# Antibody variants against organic hydroperoxide resistance protein

The target was organic hydroperoxide resistance protein from Alphaproteobacteria.

Target sequence (residues carry no prefix): MRSRTAPYQTQVTALGGRSGAAASADGRLKLRLDGPRDPAGKGTNPEQLFAAAYAACFLSSLQRVARDEGVELAADSNVTASVGLGERLSVLLSVDLPGVAEEEAARLAAAAHRICPYSRAIRGNVEVRLSVA

Starting antibody Fv (heavy chain H:, light chain L:, each numbered sequentially): VH: EVQLVQSGAEVKKPGSSVKVSCKASGYTFKYYDISWVRQAPGQGLEWMGEILAYYGTTYYAQKFQGRVTITADESTSTAYMELSSLRSEDTAVYYCAREKDIDSHLAYWGQGTLVTVSS VL: NFMLTQPHSVSESPGKTVTISCTRSSGSIRFYFVQWYQQRPGSAPTTVIYRNSSRPSGVPDRFSGSIDSSSNSASLTISGLKTEDEADYYCQSYDNSTYAMVFGGGTKLTVL

The predicted pose of the binder on its target:
Amino acid sequence: MRSRTAPYQTQVTALGGRSGAAASADGRLKLRLDGPRDPAGKGTNPEQLFAAAYAACFLSSLQRVARDEGVELAADSNVTASVGLGERLSVLLSVDLPGVAEEEAARLAAAAHRICPYSRAIRGNVEVRLSVA
Amino acid sequence: EVQLVQSGAEVKKPGSSVKVSCKASGYTFKYYDISWVRQAPGQGLEWMGEILAYYGTTYYAQKFQGRVTITADESTSTAYMELSSLRSEDTAVYYCAREKDIDSHLAYWGQGTLVTVSS
Amino acid sequence: NFMLTQPHSVSESPGKTVTISCTRSSGSIRFYFVQWYQQRPGSAPTTVIYRNSSRPSGVPDRFSGSIDSSSNSASLTISGLKTEDEADYYCQSYDNSTYAMVFGGGTKLTVL
């Protein structure tokens, strides 16, 4: 038995690029990729996948900050990541914390942004804006 | 209001160490990186490293790797920069600074700490 | 690891326009935000441009920033020069491989 835990690592393989498929080595992720303008396509795309990953990770960071500050988040608390792609990615994170006052929700979102692993990974490269519902 | 207040000037001998403090106020300390930037007399700004108190994660400029140690004490809202094996070239004003937001700009600066290394 | 190279000094008359360059030695400048700082003698630096071209509140619109991918450089442009603009100017960007901030060597602006 190992005396310390190895960092989490996962692998995803893509075929066909933006018109194709992607799957994780462990089989938990299986998806089809299609262009957003393909009339027959029902697949997702890289921008949706990035948005989903960022929204989920950001909500996890919000939950962590809220716990640290003794704020209880409602079960329907949510984050929407709006991802644009021009010459570089841009992101809007829209935070909805039912039952939390707007000023407090903004403070929690700002703190989450500073500690979120995805926010830190794109630091200095991608403009990320925050809004609070 | 955000303030960064540093410890006083120091005179050091070559080969010794110096530890500069940076006491933060006006915000929740653990959520922000504190950067250390130095400036030798008549020279430019030089980033030394940073710490995010929330995780205790540090990043160091390659030039200072192995000589600099940056720490933070959440209970006192104070960051520290320790530079070891001092040389005359380390004579500089040492600043702590904080970004306004992630990936924005260093908006808040301490008053600077003059460290003089002389024999 | 990369360097940001600035001219050592520039000078220009009041009312004129000056441009200070900042050239990135490796990696593409367009993928990493550039900040510009102003520093007067005896004072800590203050920000005049962040995220390539944005101005903090209180910085006049005669300060502007731009990126030129073909020369791999950023520029700070100050139009309508005033004597109070006489200062040292530093660009700053990021090293993705080390997650470090990197400053340029600085430019002394003299307003004659």

Every structure and binding effect described here was predicted by computation rather than measured.

## The CDR1 loops

The first mutant combined H:Asp33Ser with L:Phe31Asn. H:Asp33 had formed salt bridges with the target's Arg120 and Arg123, and L:Phe31 a backbone hydrogen bond to Asn125. The pair was worth a look, because it didn't move predicted binding. The serine only grazed Arg114 and Arg120, but H:Glu50 picked up a bridge to Arg120, possibly compensating. The asparagine kept the backbone bond. The starting design remained the current lead.

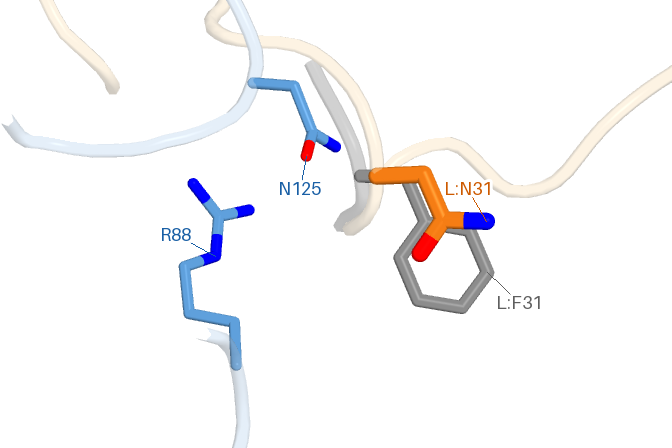
L:Phe31Asn near target Arg88 and Asn125, with the old side chain gray, the new one orange and target residues blue. In every panel, a dashed line is a polar contact in that particular model; the description keeps to bonds found in a majority of the models.

L:Tyr32Asn replaced a ring that had only brushed Gly124 and Asn125. For this variant, binding was predicted to persist unchanged. The asparagine was just as peripheral, which probably explained the tolerance. Elsewhere, new salt bridges joined H:Glu99 to Arg114 and L:Arg51 to Glu127, while H:Tyr32 lost its hydrogen bond to Arg114. The current lead stayed as it was.

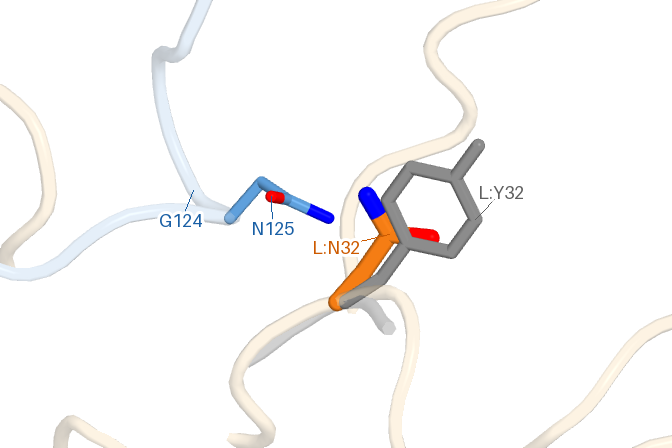
L:Tyr32Asn beside target Gly124 and Asn125.

H:Tyr31Phe and H:Tyr32Gly came together. H:Tyr31 had rested against Val65, Glu69 and Ala111 and hydrogen-bonded to Glu69, while H:Tyr32 had lain against Arg114 and bonded to it. The modelled mutant associated less readily than the current lead and was dropped. Phenylalanine gained a backbone bond to Arg114 but lost the Glu69 bond and Val65 contact, and glycine made no lasting contact. H:Arg98 also ended up near the like-charged Arg114. Lost packing and repulsion may both have contributed, but neither edit could be singled out.

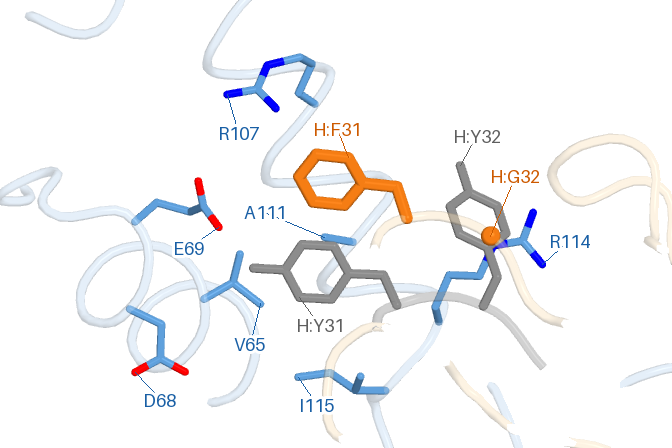
H:Tyr31Phe and H:Tyr32Gly with target residues including Val65, Glu69, Ala111 and Arg114.

H:Tyr32His changed only the ring lying against Arg114. When it was introduced into the current lead, computed binding held steady, and the edit was not kept. Histidine preserved both the packing and the hydrogen bond, suggesting that another flat, polar ring could do the same job.

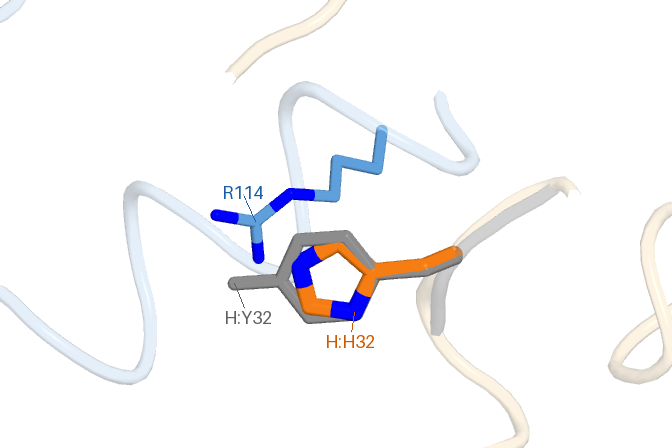
H:Tyr32His beside target Arg114.

## CDR-H2 and CDR-H3 along the target's helices

H:Tyr54Lys replaced a tyrosine that had hydrogen-bonded to Asp68 and leaned on both Asp68 and Ile115. Once it was introduced, the predicted interaction weakened, and the mutant was set aside. Lysine formed a salt bridge with Asp68 but no longer covered Ile115, and neighbouring H:Tyr55 lost its bond to the Ile115 backbone. A charge pair was apparently a poor trade for a ring serving both polar and hydrophobic partners.

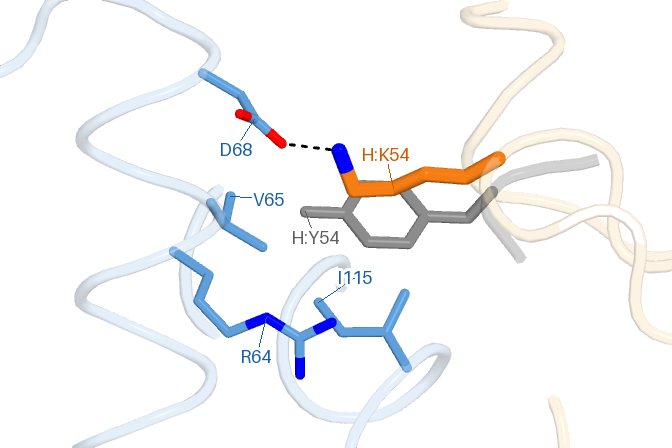
H:Tyr54Lys among target Arg64, Val65, Asp68 and Ile115.

H:Asp103Trp put a large aromatic group where a small acid had rested against Arg123. In simulations of the complex, this variant was predicted to bind less favorably than the current lead, and it was discarded. Tryptophan reached Ser119, Arg120, Ile122 and Arg123, but H:Ile102 traded its contacts with Arg120 and Arg123 for one with Arg114. The bulk may have displaced its neighbour, and removing a negative charge among arginines may also have hurt.

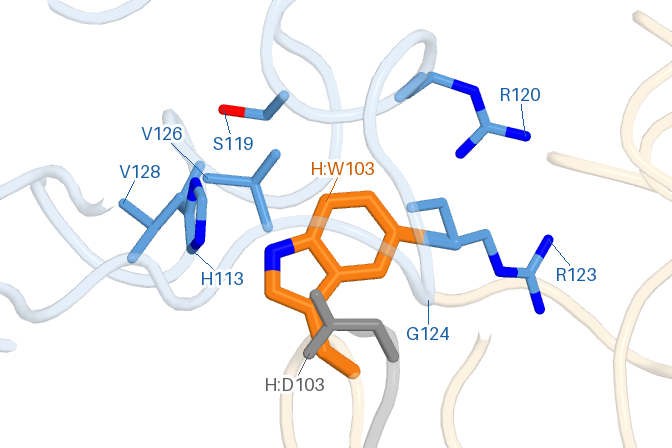
H:Asp103Trp with target residues including His113, Ser119, Arg120 and Arg123.

H:Tyr54Arg again replaced the tyrosine spanning Asp68 and Ile115. It deserved attention because it impaired predicted binding, as lysine had, and it too was dropped. Arginine bridged to Asp68 and added a backbone hydrogen bond to Arg2, yet the Ile115 packing and the H:Tyr55 bond disappeared once more. That shared loss pointed to Ile115 as an important partner.

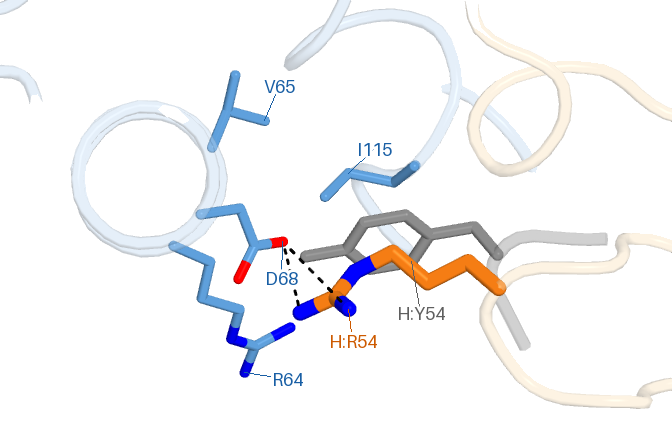
H:Tyr54Arg among target Arg64, Val65, Asp68 and Ile115.

H:Ile102Asn swapped a hydrophobic side chain, nestled against His113, Arg120 and Arg123, for a small amide. For this variant, binding was predicted to improve, and it became the current lead. The asparagine touched Leu130 instead, and salt bridges formed from H:Glu99 to Arg114 and from L:Arg51 to Glu127. A polar residue plausibly suited these charged surroundings and let the binder settle differently. The same bridges had appeared with L:Tyr32Asn without benefit, however, so they were unlikely to be the whole explanation.

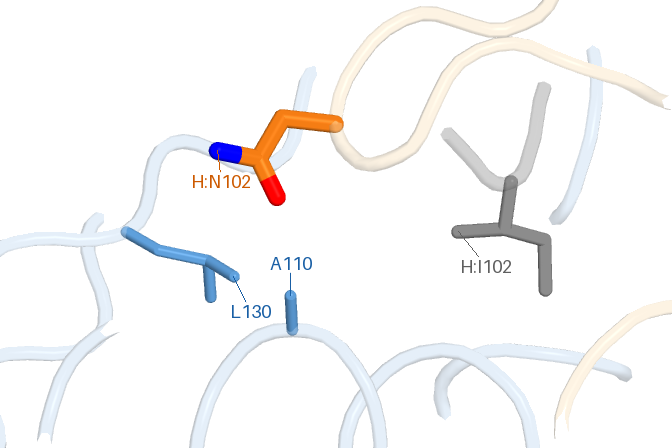
H:Ile102Asn near target Ala110 and Leu130, with the old binder laid onto the new pose.

H:His105Asn altered a CDR-H3 residue that had no stable contact with the target. The modelled mutant associated more readily than the current lead and took its place. H:Asn105 made no stable contact either, but H:Asn102 now met His113 and hydrogen-bonded to Arg114, and the H:Asp101 backbone also bonded to Arg114. L:Tyr94 lost its contact with Gly124. The benefit was probably indirect, arising from the shape of the loop.

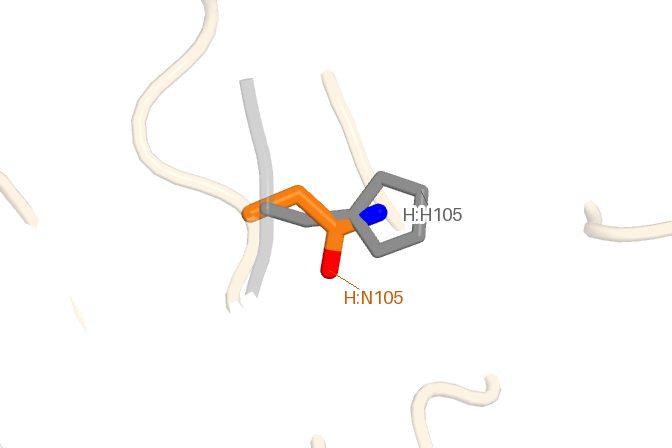
H:His105Asn, with no target residue close enough to be drawn.

H:Glu50Tyr exchanged a CDR-H2 acid that had formed a salt bridge with Arg123. When it was introduced into the current lead, computed binding declined, so the glutamate stayed. Tyrosine only skimmed Arg120 and Arg123. H:Asp33 regained a bridge to Arg123, but that apparently could not make up for removing a negative charge beside two arginines.

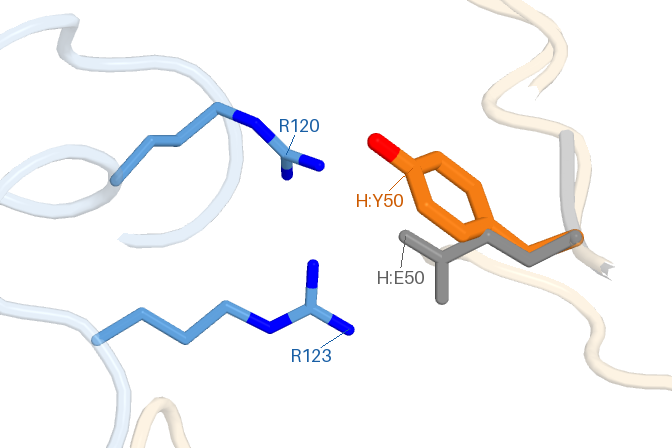
H:Glu50Tyr beside target Arg120 and Arg123.

## Around the target loop from Gly124 to Glu127

The next mutant paired H:Ser104Gly with L:Tyr32Asn. The serine had only grazed Gly124, while the tyrosine by now rested on Asn125. Once both edits were introduced, the predicted interaction strengthened, and this mutant became the current lead. Both new residues touched the target only lightly, and the H:Asp33 bridge to Arg123 returned. Glycine may have eased a turn in CDR-H3. However, L:Tyr32Asn had been neutral only in an earlier background, so the credit belonged to the pair.

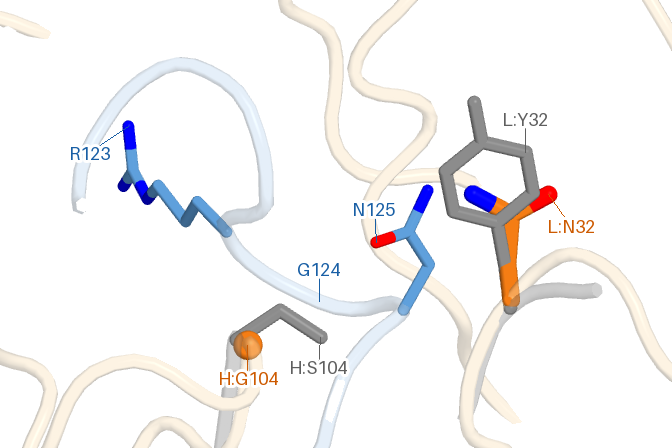
L:Tyr32Asn and H:Ser104Gly near target Arg123, Gly124 and Asn125.

L:Arg51Tyr replaced the CDR-L2 arginine that had lain along Glu127 and formed a salt bridge with it. In simulations, the variant was predicted to bind less favorably than the current lead, and it was not kept. Tyrosine still touched Glu127 but could not pair with its charge, which was the likely cost. The H:Asp33 bridge to Arg123 and two heavy-chain contacts with Arg114 also vanished.

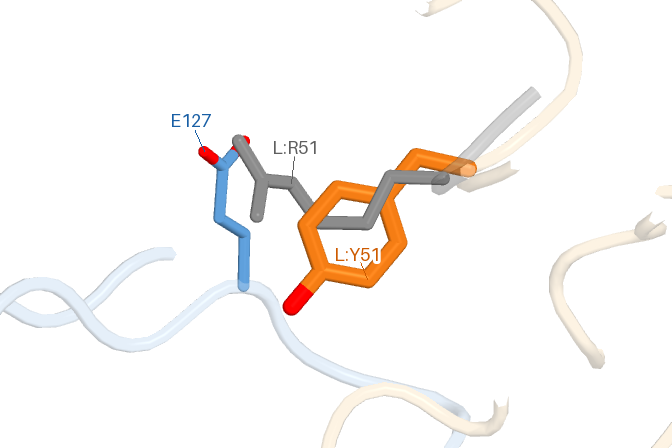
L:Arg51Tyr beside target Glu127.

## Heavy-chain helix contacts and the light-chain edge

H:Tyr54Phe was combined with H:Glu99Leu. The tyrosine had sat against Arg64 and Ile115 while bonding to Asp68, and the glutamate had bridged Arg114 and Arg123. The combination was instructive because it impaired predicted binding, leaving the current lead in place. Phenylalanine kept the packing without the hydrogen bond, and leucine merely touched Arg123. H:Tyr55 also lost a bond to Arg64, although H:Lys30 and H:Tyr31 engaged Asp68. Either the missing hydroxyl or the missing charge could have been responsible, or both.

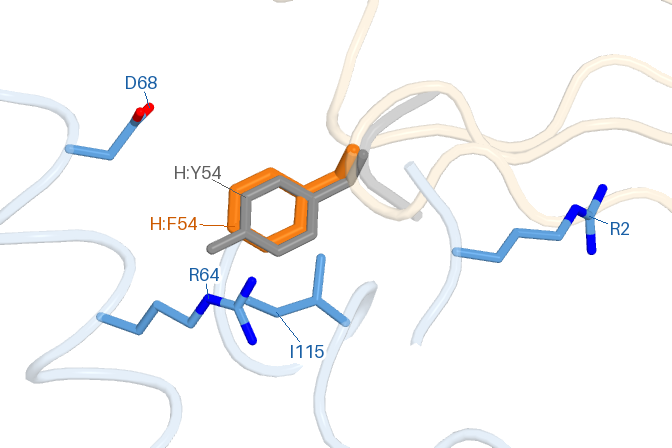
H:Tyr54Phe among target Arg2, Arg64, Asp68 and Ile115.

L:Arg30Gly was paired with L:Thr98Ile. The arginine had made a salt bridge to Glu87 and a backbone hydrogen bond to Arg88, whereas the CDR-L3 threonine had no lasting contact. For this variant, binding was expected to persist unchanged, and neither edit was carried forward. Glycine kept the backbone bond, and isoleucine found no steady partner. The lost bridge probably contributed little, as is common for charge pairs exposed to water.

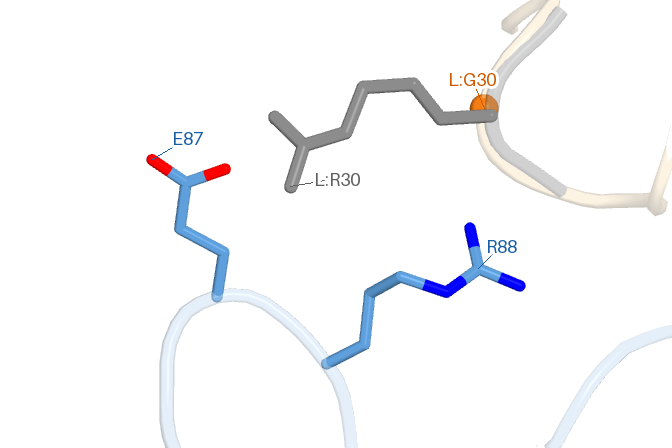
L:Arg30Gly beside target Glu87 and Arg88.

## The interface as a whole

The best design carried H:Ile102Asn, H:Ser104Gly, H:His105Asn and L:Tyr32Asn. Its predicted binding was far better than that of the starting design, and its interface was modelled with confidence.

Its sequence: VH: EVQLVQSGAEVKKPGSSVKVSCKASGYTFKYYDISWVRQAPGQGLEWMGEILAYYGTTYYAQKFQGRVTITADESTSTAYMELSSLRSEDTAVYYCAREKDNDGNLAYWGQGTLVTVSS VL: NFMLTQPHSVSESPGKTVTISCTRSSGSIRFNFVQWYQQRPGSAPTTVIYRNSSRPSGVPDRFSGSIDSSSNSASLTISGLKTEDEADYYCQSYDNSTYAMVFGGGTKLTVL

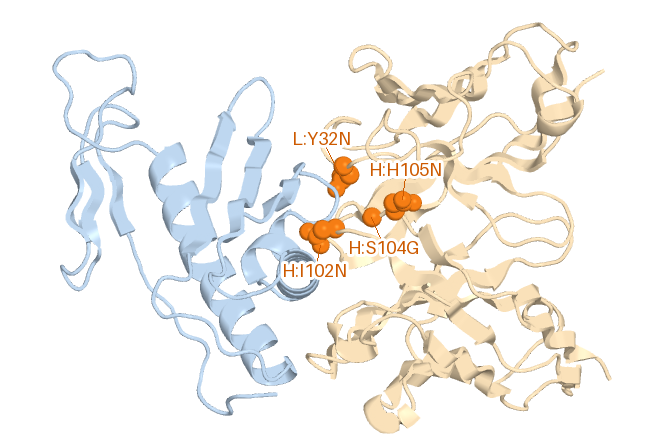
The whole final complex, with the target pale blue, the binder pale orange and side chains that differ from the start as orange spheres.

The predictions favored acids facing the target's Arg114, Arg120 and Arg123, supplied by H:Asp33, H:Glu50 and H:Glu99. The clearest case was H:Glu50, while H:Asp33 was replaceable in one paired mutant. In CDR-H3 they favored small residues: H:Asn102, which ended up hydrogen-bonding to Arg114 and the backbones of Ser119 and Gly124, with H:Gly104 and H:Asn105 nearby.

Along the helices, the preferred side chains were polar aromatics: H:Tyr31 at Val65 and Glu69, tyrosine or histidine at H:32 against Arg114, and H:Tyr54 with H:Tyr55 over Ile115. In the light chain, the models favored a positive L:Arg51 opposite Glu127. L:Phe33 covered Gly124 through Glu127, though it was never varied.

The predictions argued against lysine or arginine at H:54, tryptophan at H:103, and tyrosine in place of the charges at H:50 or L:51. They also disfavored removing the H:Tyr31 hydroxyl together with the H:Tyr32 ring, or the H:Tyr54 hydroxyl together with the H:Glu99 charge.